# Fitting a helical minibinder to a sponge RecQ-mediated genome instability protein 1

The starting design was a 73-residue minibinder that lay with helices 1 and 3 against its target, the C-terminal OB-fold domain-containing RecQ-mediated genome instability protein 1 of Amphimedon queenslandica.

Target sequence: MLISINELKSLLRTHKAPPTVYVKATILRLNGSLSPDRGVWYLQVTIADGTGEMPAVLGNAPLEILIGINARGFYSVPRTQGEEGLRKCKEILSRLHCVMELTITNEPTITRLLDV

Starting design: DDEDLLSKIFAFLQFLLSRLLEGDDEAEAEVDDEDIDEMWELQQAVENGESLSPAERRRRVRRLYRKFRRFFR

Here is the predicted structure of the unmutated complex.
Amino acid sequence: MLISINELKSLLRTHKAPPTVYVKATILRLNGSLSPDRGVWYLQVTIADGTGEMPAVLGNAPLEILIGINARGFYSVPRTQGEEGLRKCKEILSRLHCVMELTITNEPTITRLLDV
Amino acid sequence: DDEDLLSKIFAFLQFLLSRLLEGDDEAEAEVDDEDIDEMWELQQAVENGESLSPAERRRRVRRLYRKFRRFFR
């Protein structure tokens, strides 16, 4: 179900959000540190469209694709490769505008980035 | 305690790397590449289950802690 951020916020407020929704949005800001803790990538972000903004978590699967390195293997690669992956990820996130698959659990989590 | 100091060094390494995502290079200007490489190698050894001798690990951990103690706590 493709919806606006404003509609999603309304569904969350009334506890009517389905388990998975789709929004077309940008990454407005990064709200935390990128961490490969416990073998998964995790990054808090704010996403936005023309109707509003909301916090979300950028999940492991899309981050693995953007960084090009599994969280478990991040420190097993040479430092220069790790740093380049992070820089590449930053560049892509800074201009990202796409449909995002959000899984609605305790925190809205971006589980896929479509047509990136 | 060596494990406590090691945890602080890894937190500092994560902080330095997170600055790359934010585009702020000022913290990196105070840390040379050899020290970042040493922190990376320590993290790599721990995650791969590779053992350093306790004396060698203590020596590396204490050197890094002394050099960067103003960033700890």
């Amino acid at each position: 179900m493709l919806i606006s951020i404003n509609e999603l916020k309304s569904l969350l407020r009334t506890h009517k959000a389905p388990p998975t929704v789709y929004v077309k949005a940008t990454i407005l800001r990064l709200n935390g540190s990128l961490s490969p803790d416990r073998g998964v990538w995790y990054l808090q972000v704010t996403i936005a469209d023309g109707t509003g903004e909301m916090p979300a978590v950028l999940g492991n699967a899309p981050l693995e694709i953007l960084i090009g390195i599994n969280a478990r293997g991040f420190y097993s690669v040479p430092r220069t490769q790790g740093e380049e992956g992070l820089r590449k990820c930053k560049e892509i996130l800074s201009r990202l505008h796409c449909v995002m698959e959000l899984t609605i659990t305790n925190e809205p989590t971006i589980t896929r980035l479509l047509d990136v | 305690d060596d494990e406590d100091l090691l945890s602080k060094i890894f937190a500092f390494l994560q902080f330095l790397l997170s600055r790359l995502l934010e585009g702020d290079d000022e913290a990196e200007a105070e840390v040379d590449d050899e020290d970042i490489d040493e922190m990376w190698e320590l993290q790599q050894a721990v995650e791969n289950g590779e053992s350093l001798s306790p004396a060698e690990r203590r020596r590396r951990v204490r050197r890094l802690y002394r050099k960067f103690r103003r960033f700890f706590r």

On helix 1, binder Leu13 and Leu17 rested on target Tyr75, while Leu21 reached target Leu34, Cys89 and Lys90. On helix 3, binder Trp40 lay against target Phe74, Tyr75, Pro78, Arg79 and Gly82, and binder Asp33 and Asp37 formed salt bridges with Arg79.

All structures and binding outcomes here came from computation, not measurement. Each trial made substitutions in the binder and was compared with the incumbent, the best design up to that point.

## Helix 1 and the target's Leu34 loop

Trial 1 changed Ser18 to Asn on helix 1, and predicted affinity was much higher. Serine had touched only target Ser33. Asparagine also packed against Leu34 and hydrogen-bonded to its backbone, probably because the longer amide could reach the loop. This design became the incumbent.

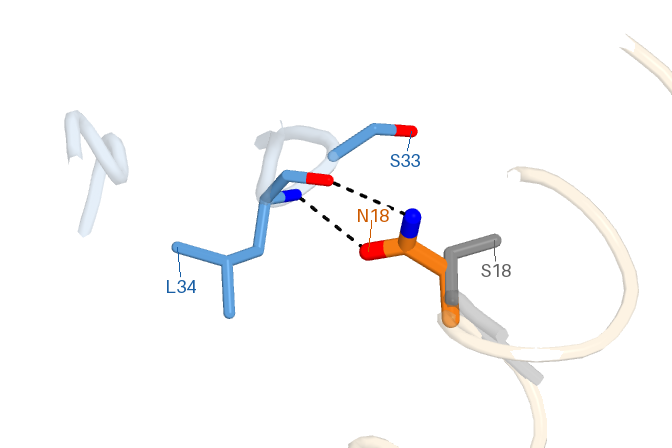
Ser18 to Asn beside target Ser33 and Leu34, with the old side chain gray, the new one orange and target residues blue. Throughout, dashed lines are the polar contacts of just the one model drawn; the discussion ignores those that don't recur across predictions.

Trial 2 combined Gln14 to Ser, Leu21 to Gly, Glu28 to Ala and Gln43 to Tyr, across helices 1 to 3. Computed binding fell sharply, and no reliable pose emerged. In the incumbent, Leu21 nestled among target Leu30, Leu34, Leu43, Cys89 and Lys90. Glycine could not have filled that largely hydrophobic pocket, though the other substitutions may have contributed.

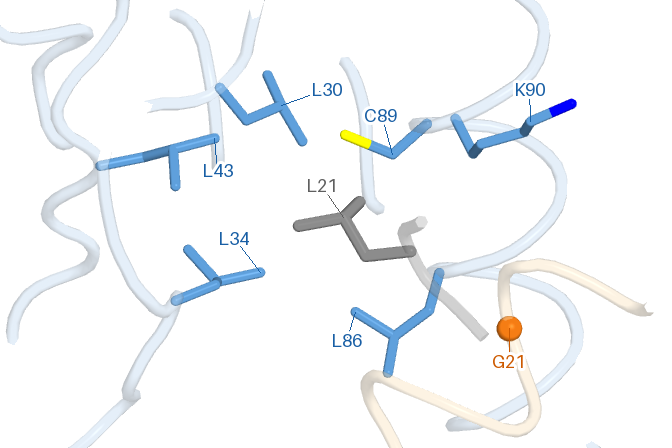
Leu21 to Gly, overlaid on the earlier pose, near target Leu30, Leu34, Leu43 and Cys89.

Trial 3 made Gln14 to Glu, Leu21 to Phe, Asp25 to Asn and Ile36 to Asp, and was predicted to impair binding severely. The binder could not be placed with confidence. Phenylalanine may have crowded the pocket, and Glu14 put a negative charge where glutamine had hydrogen-bonded to target Asp37.

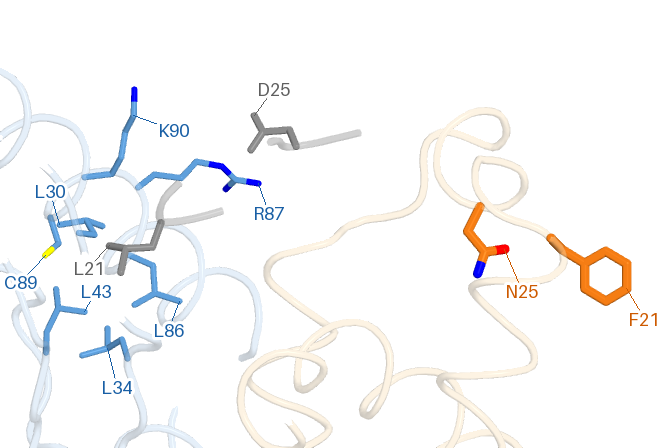
Leu21 to Phe and Asp25 to Asn, overlaid on the earlier pose, with target Leu34, Arg87 and Lys90.

With Gln14 to Gly alone, in trial 4, predicted affinity was far lower. Hydrogen bonds to target Ser35 and Asp37 disappeared, and binder Leu17 and Leu20 lost their packing. In this background, the glutamine seemed to help hold helix 1 in place.

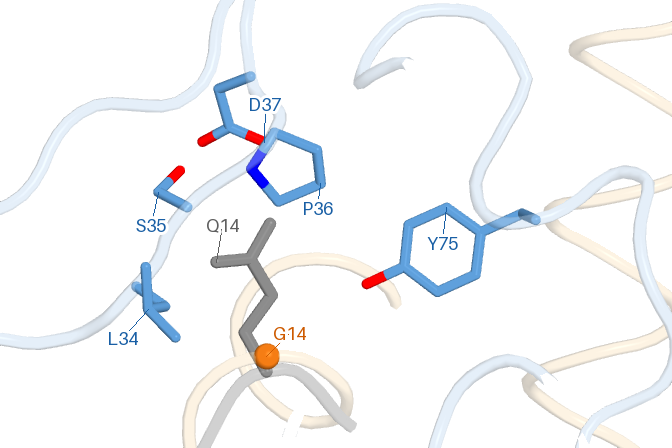
Gln14 to Gly near target Ser35, Asp37 and Tyr75.

Trial 5 paired Asn18 to Arg with Asp33 to Glu, and computed binding dropped steeply, leaving no dependable pose. Glutamate kept the charge that faced target Arg79, so the likelier cause was a long arginine replacing the compact amide at the Leu34 backbone.

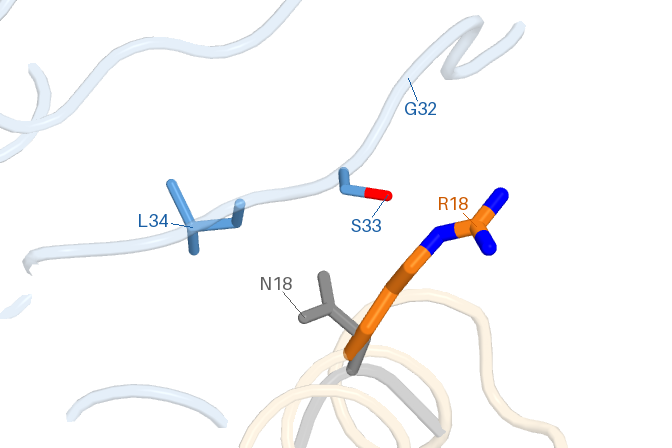
Asn18 to Arg beside target Gly32, Ser33 and Leu34.

## Helix 3 and the hydrophobic pocket

In trial 6, Asp33 to Ile and Glu47 to Asp, both on helix 3, were predicted to impair binding greatly. No pose was trustworthy. Isoleucine could not preserve the salt bridge to target Arg79, and aspartate may have been too short to rest on Tyr75 as glutamate had.

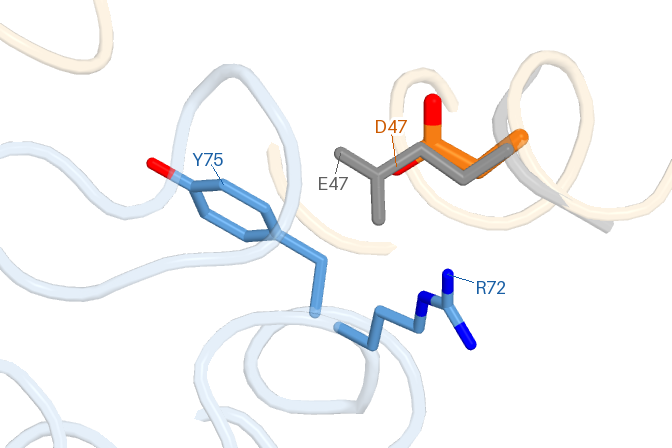
Glu47 to Asp, overlaid on the earlier pose, with target Arg72 and Tyr75.

Trial 7 tested Leu21 to Tyr alone, and predicted affinity was much lower. Tyrosine lay against target Leu86, Arg87 and Lys90, away from Leu30, Leu34 and Leu43, while binder Leu17 and Asn18 lost packing. The pocket apparently could not house the larger, more polar ring.

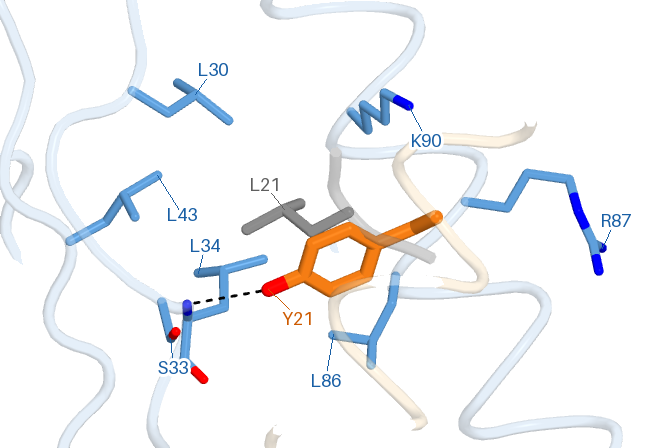
Leu21 to Tyr among target Leu30, Leu34, Leu86, Arg87 and Lys90.

Computed binding went far down in trial 8, with Leu13 to Gln, Glu22 to Asp and Asp37 to Asn. The complex had no reliable structure. A nonpolar contact with target Tyr75 had been made polar and a salt-bridge partner of Arg79 neutralized, either of which could have been costly.

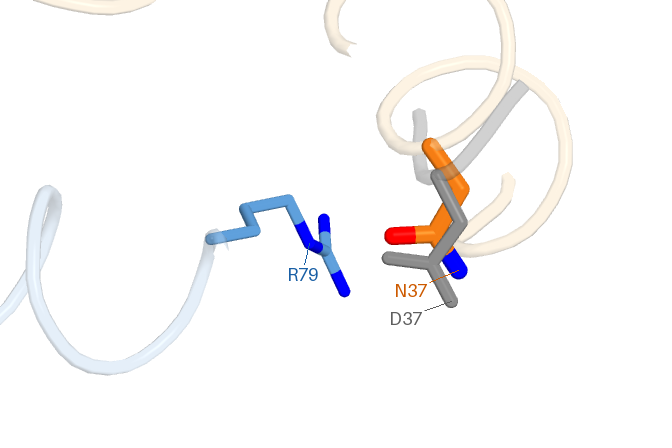
Binder Asp37 to Asn beside target Arg79.

Trial 9 changed Leu20 to Trp and Leu21 to Thr on helix 1, and was predicted to impair binding heavily. Position 20 left target Glu83 for Leu30, Leu34 and Lys90, while threonine made no lasting contact. Tryptophan thus took over part of the pocket, but seemingly made a poor stand-in for Leu21.

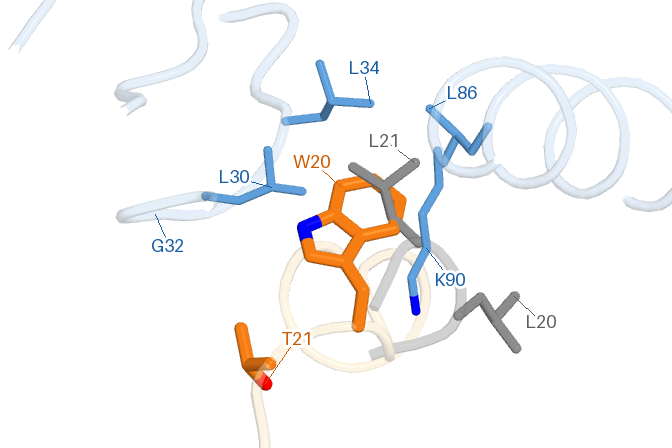
Leu20 to Trp and Leu21 to Thr, with the old binder overlaid on the new pose, near target Leu30, Leu34 and Lys90.

## Around target Tyr75

Trial 10 introduced Asp25 to Glu on helix 2, with Gln44 to Lys and Glu47 to His on helix 3. Predicted affinity was far lower. Lys44 still packed on target Tyr75 and Ser76 but lacked glutamine's hydrogen bonds to their backbone. His47 traded packing on Tyr75 for a hydrogen bond to the Arg72 backbone, and Glu25 made no steady contact. No single cause was isolated.

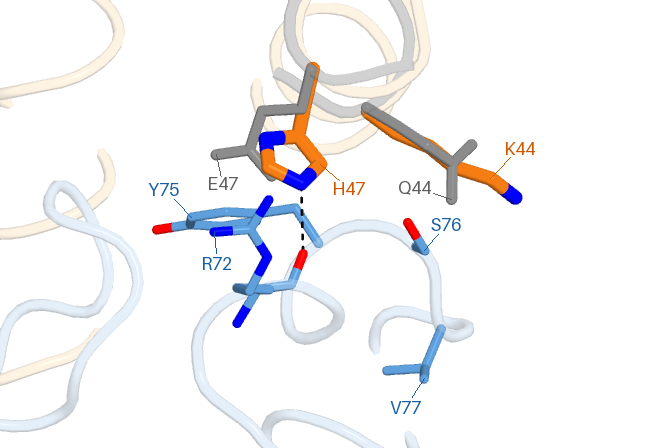
Gln44 to Lys and Glu47 to His near target Arg72, Tyr75 and Ser76.

Trial 11 brought Ile36 to Leu, Gln44 to Lys, Glu47 to Arg and Val61 to Ala, and computed binding went up. Arg47 stayed on target Tyr75 while adding a salt bridge to target Asp37 and a hydrogen bond to the Ala71 backbone, a plausible source of the gain. Lys44 packed as in trial 10, Leu36 remained against Arg79, and Ala61 on helix 4 was off the interface. All four were carried forward.

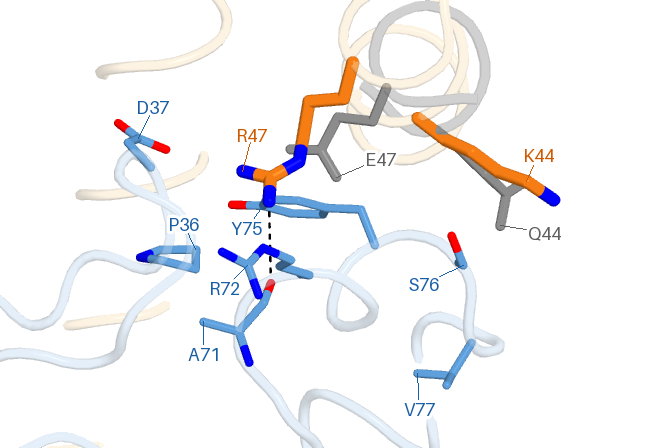
Glu47 to Arg and Gln44 to Lys with target Asp37, Ala71, Tyr75 and Ser76.

In trial 12, Leu20 to Trp and Trp40 to Val were predicted to impair binding severely, and docking became uncertain. Trp40 had covered target Phe74, Tyr75, Pro78, Arg79 and Gly82 and hydrogen-bonded to the backbone there. Valine offered neither the broad ring nor its NH donor, although Trp20 may also have hurt.

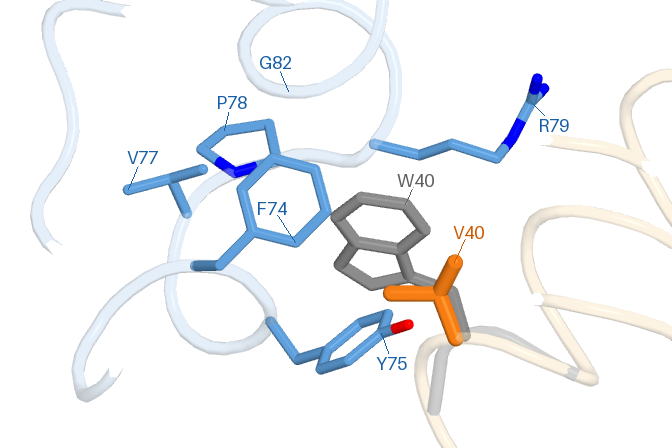
Trp40 to Val, overlaid on the earlier pose, with target Phe74, Tyr75, Pro78, Arg79 and Gly82.

Trial 13 made Leu13 to Trp, Leu17 to Ser, Leu21 to Tyr and Lys44 to Gln. Predicted affinity was much lower, with no credible pose. The helix 1 leucines facing target Tyr75, Leu86 and the pocket had been replaced together, and Tyr21 had already fared badly alone.

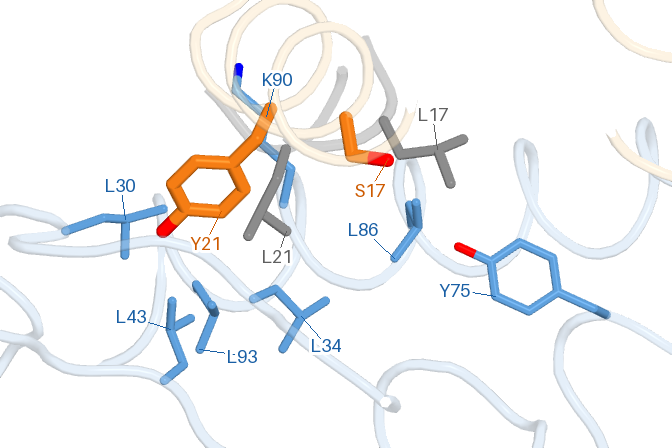
Leu21 to Tyr and Leu17 to Ser, overlaid on the earlier pose, with target Leu34, Tyr75 and Leu86.

## The polar rim

Trial 14 combined Phe15 to Tyr, Glu22 to Arg and Asp33 to Glu, and was predicted to improve binding. At position 22 on helix 1, glutamate had only grazed target Lys90. Arginine packed on Leu30 and hydrogen-bonded to the backbone of Leu30 and Gly32, a natural role for its long, donor-rich side chain. Glu33 kept the Arg79 salt bridge, binder Asp25 gained one with target Arg87, and Tyr15 made no steady contact. This became the incumbent.

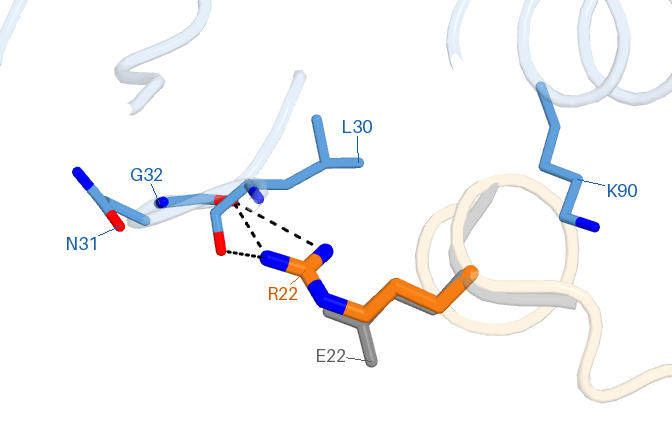
Glu22 to Arg near target Leu30, Gly32 and Lys90.

With Gln14 to Leu, Leu20 to Asn and Glu33 to Gln in trial 15, computed binding went down. Leu14 touched target Ser35, as glutamine by then did. Asn20 lost the packing on Glu83, and Gln33 reduced the Arg79 salt bridge to a hydrogen bond, both plausible costs.

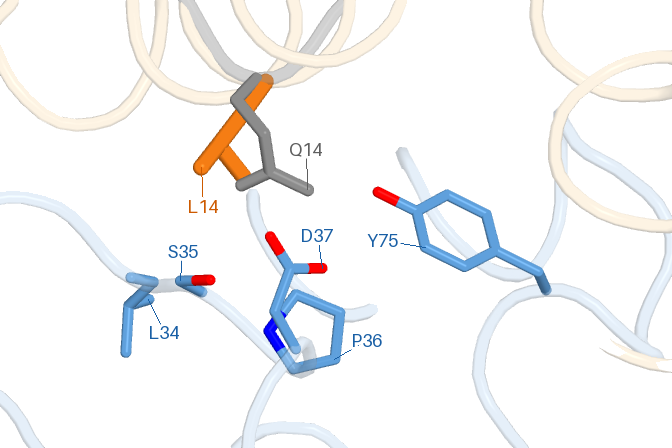
Gln14 to Leu beside target Ser35 and Asp37.

Trial 16 tried Leu20 to Val, Glu33 to Asp and Arg47 to Lys, and predicted affinity was lower. Val20 moved from target Glu83 to Leu86 and Arg87, and Asp33 still paired with Arg79. Lys47 merely brushed Pro36, losing Tyr75 and the Ala71 backbone, which suggested that arginine's flat guanidinium group mattered beyond its charge.

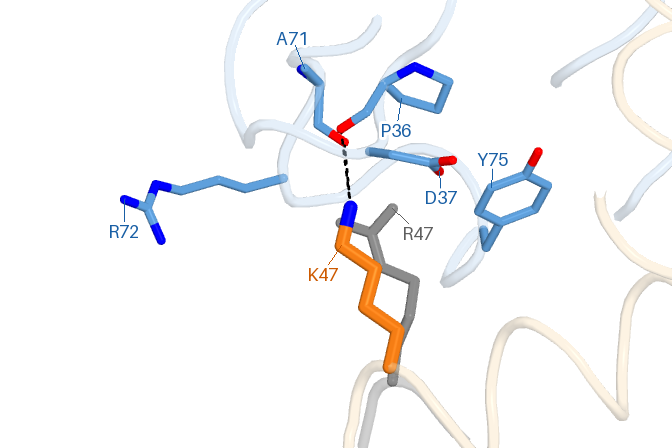
Arg47 to Lys near target Pro36, Ala71 and Tyr75.

Asn18 to Lys and Leu36 to Gln, in trial 17, were predicted to impair binding greatly. No reliable pose remained. As in trial 5, a long cation had replaced the amide at the target's Leu34 backbone, although the change beside Arg79 could have shared the blame.

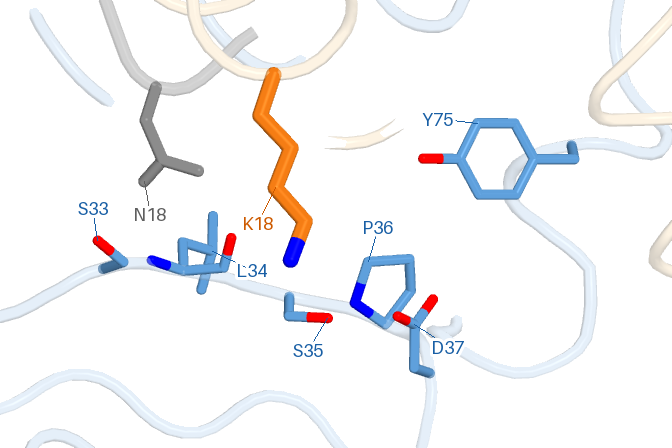
Asn18 to Lys, overlaid on the earlier pose, with target Ser33, Leu34 and Ser35.

Trial 18 made Phe10 to Leu, Gln14 to Gly and Asp25 to Glu, and computed binding rose. The longer Glu25 packed against target Arg87 while keeping the salt bridge. Neither Leu10 nor Gly14 held a contact, and binder Arg22 lost its hydrogen bond to Leu30. Glycine may have cost less than in trial 4 because Gln14 had already lost its hydrogen bonds, but the contacts did not fully explain the gain. All three substitutions were kept.

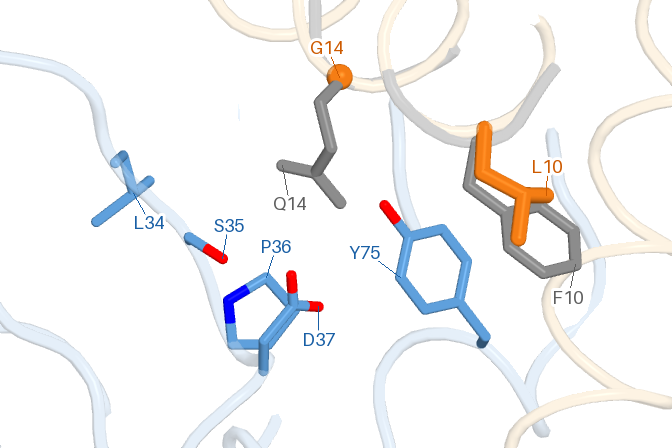
Gln14 to Gly and Phe10 to Leu, with target Ser35, Asp37 and Tyr75.

Trial 19 changed Glu28 to Ile on helix 2 and Leu36 to Arg on helix 3, and predicted affinity was higher. Ile28 gave up a salt bridge with target Arg87 but removed a negative charge from beside Glu83. Arg36 paired with Glu83, despite lying near the like-charged Arg79. Together they probably suited that acidic spot better, and both were retained.

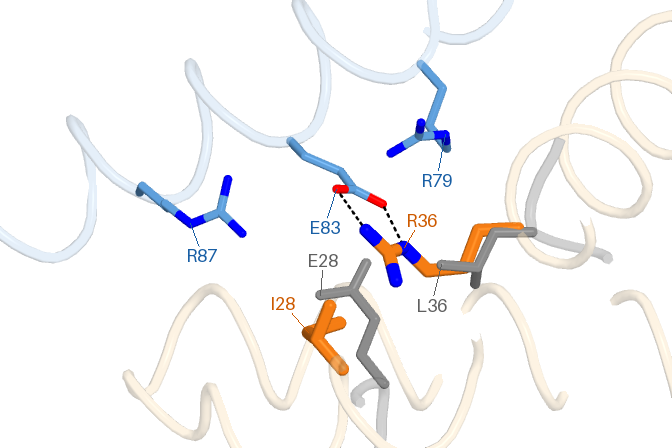
Leu36 to Arg and Glu28 to Ile with target Arg79, Glu83 and Arg87.

## What the target wants from a binder

The design from trial 19 was the best overall, with a confidently modelled interface and predicted affinity far above that of the start.

Final design: DDEDLLSKILAFLGYLLNRLLRGDEEAIAEVDEEDRDEMWELQKAVRNGESLSPAERRRRARRLYRKFRRFFR

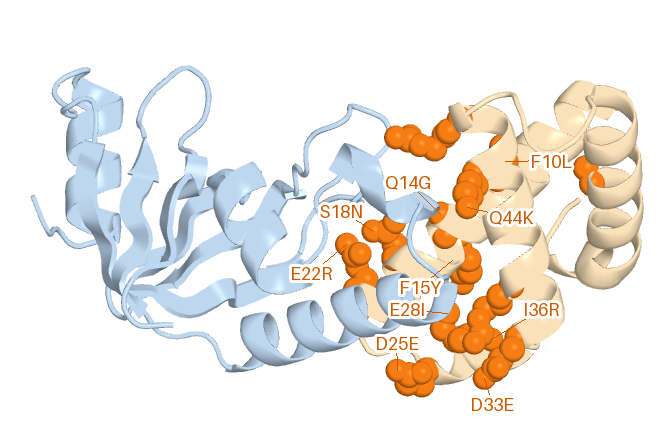
The final complex, with the target pale blue, the binder pale orange and side chains that differ from the start as orange spheres.

The predictions favored a nonpolar core: binder Leu21 in the pocket by target Leu30, Leu34 and Cys89, with Leu13, Leu17 and Trp40 around target Tyr75 and Leu20 beside Glu83 and Leu86. Along the target's loop, they favored side chains that bond to backbone, namely Asn18 and Arg22. At the rim, they favored complementary charge: binder acids at 33 and 37 for target Arg79, Glu25 for Arg87, Arg36 for Glu83, and Arg47 for target Asp37 and the neighboring Tyr75. The best-supported positions were 18 and 21, since most rim substitutions were tested only in groups.

The predictions argued against aromatic or small residues at 21, long cations at 18, shrinking Trp40, and neutralizing the acids facing Arg79. Glycine at 14 was tolerated only in a later background, so it was not a change to copy in isolation.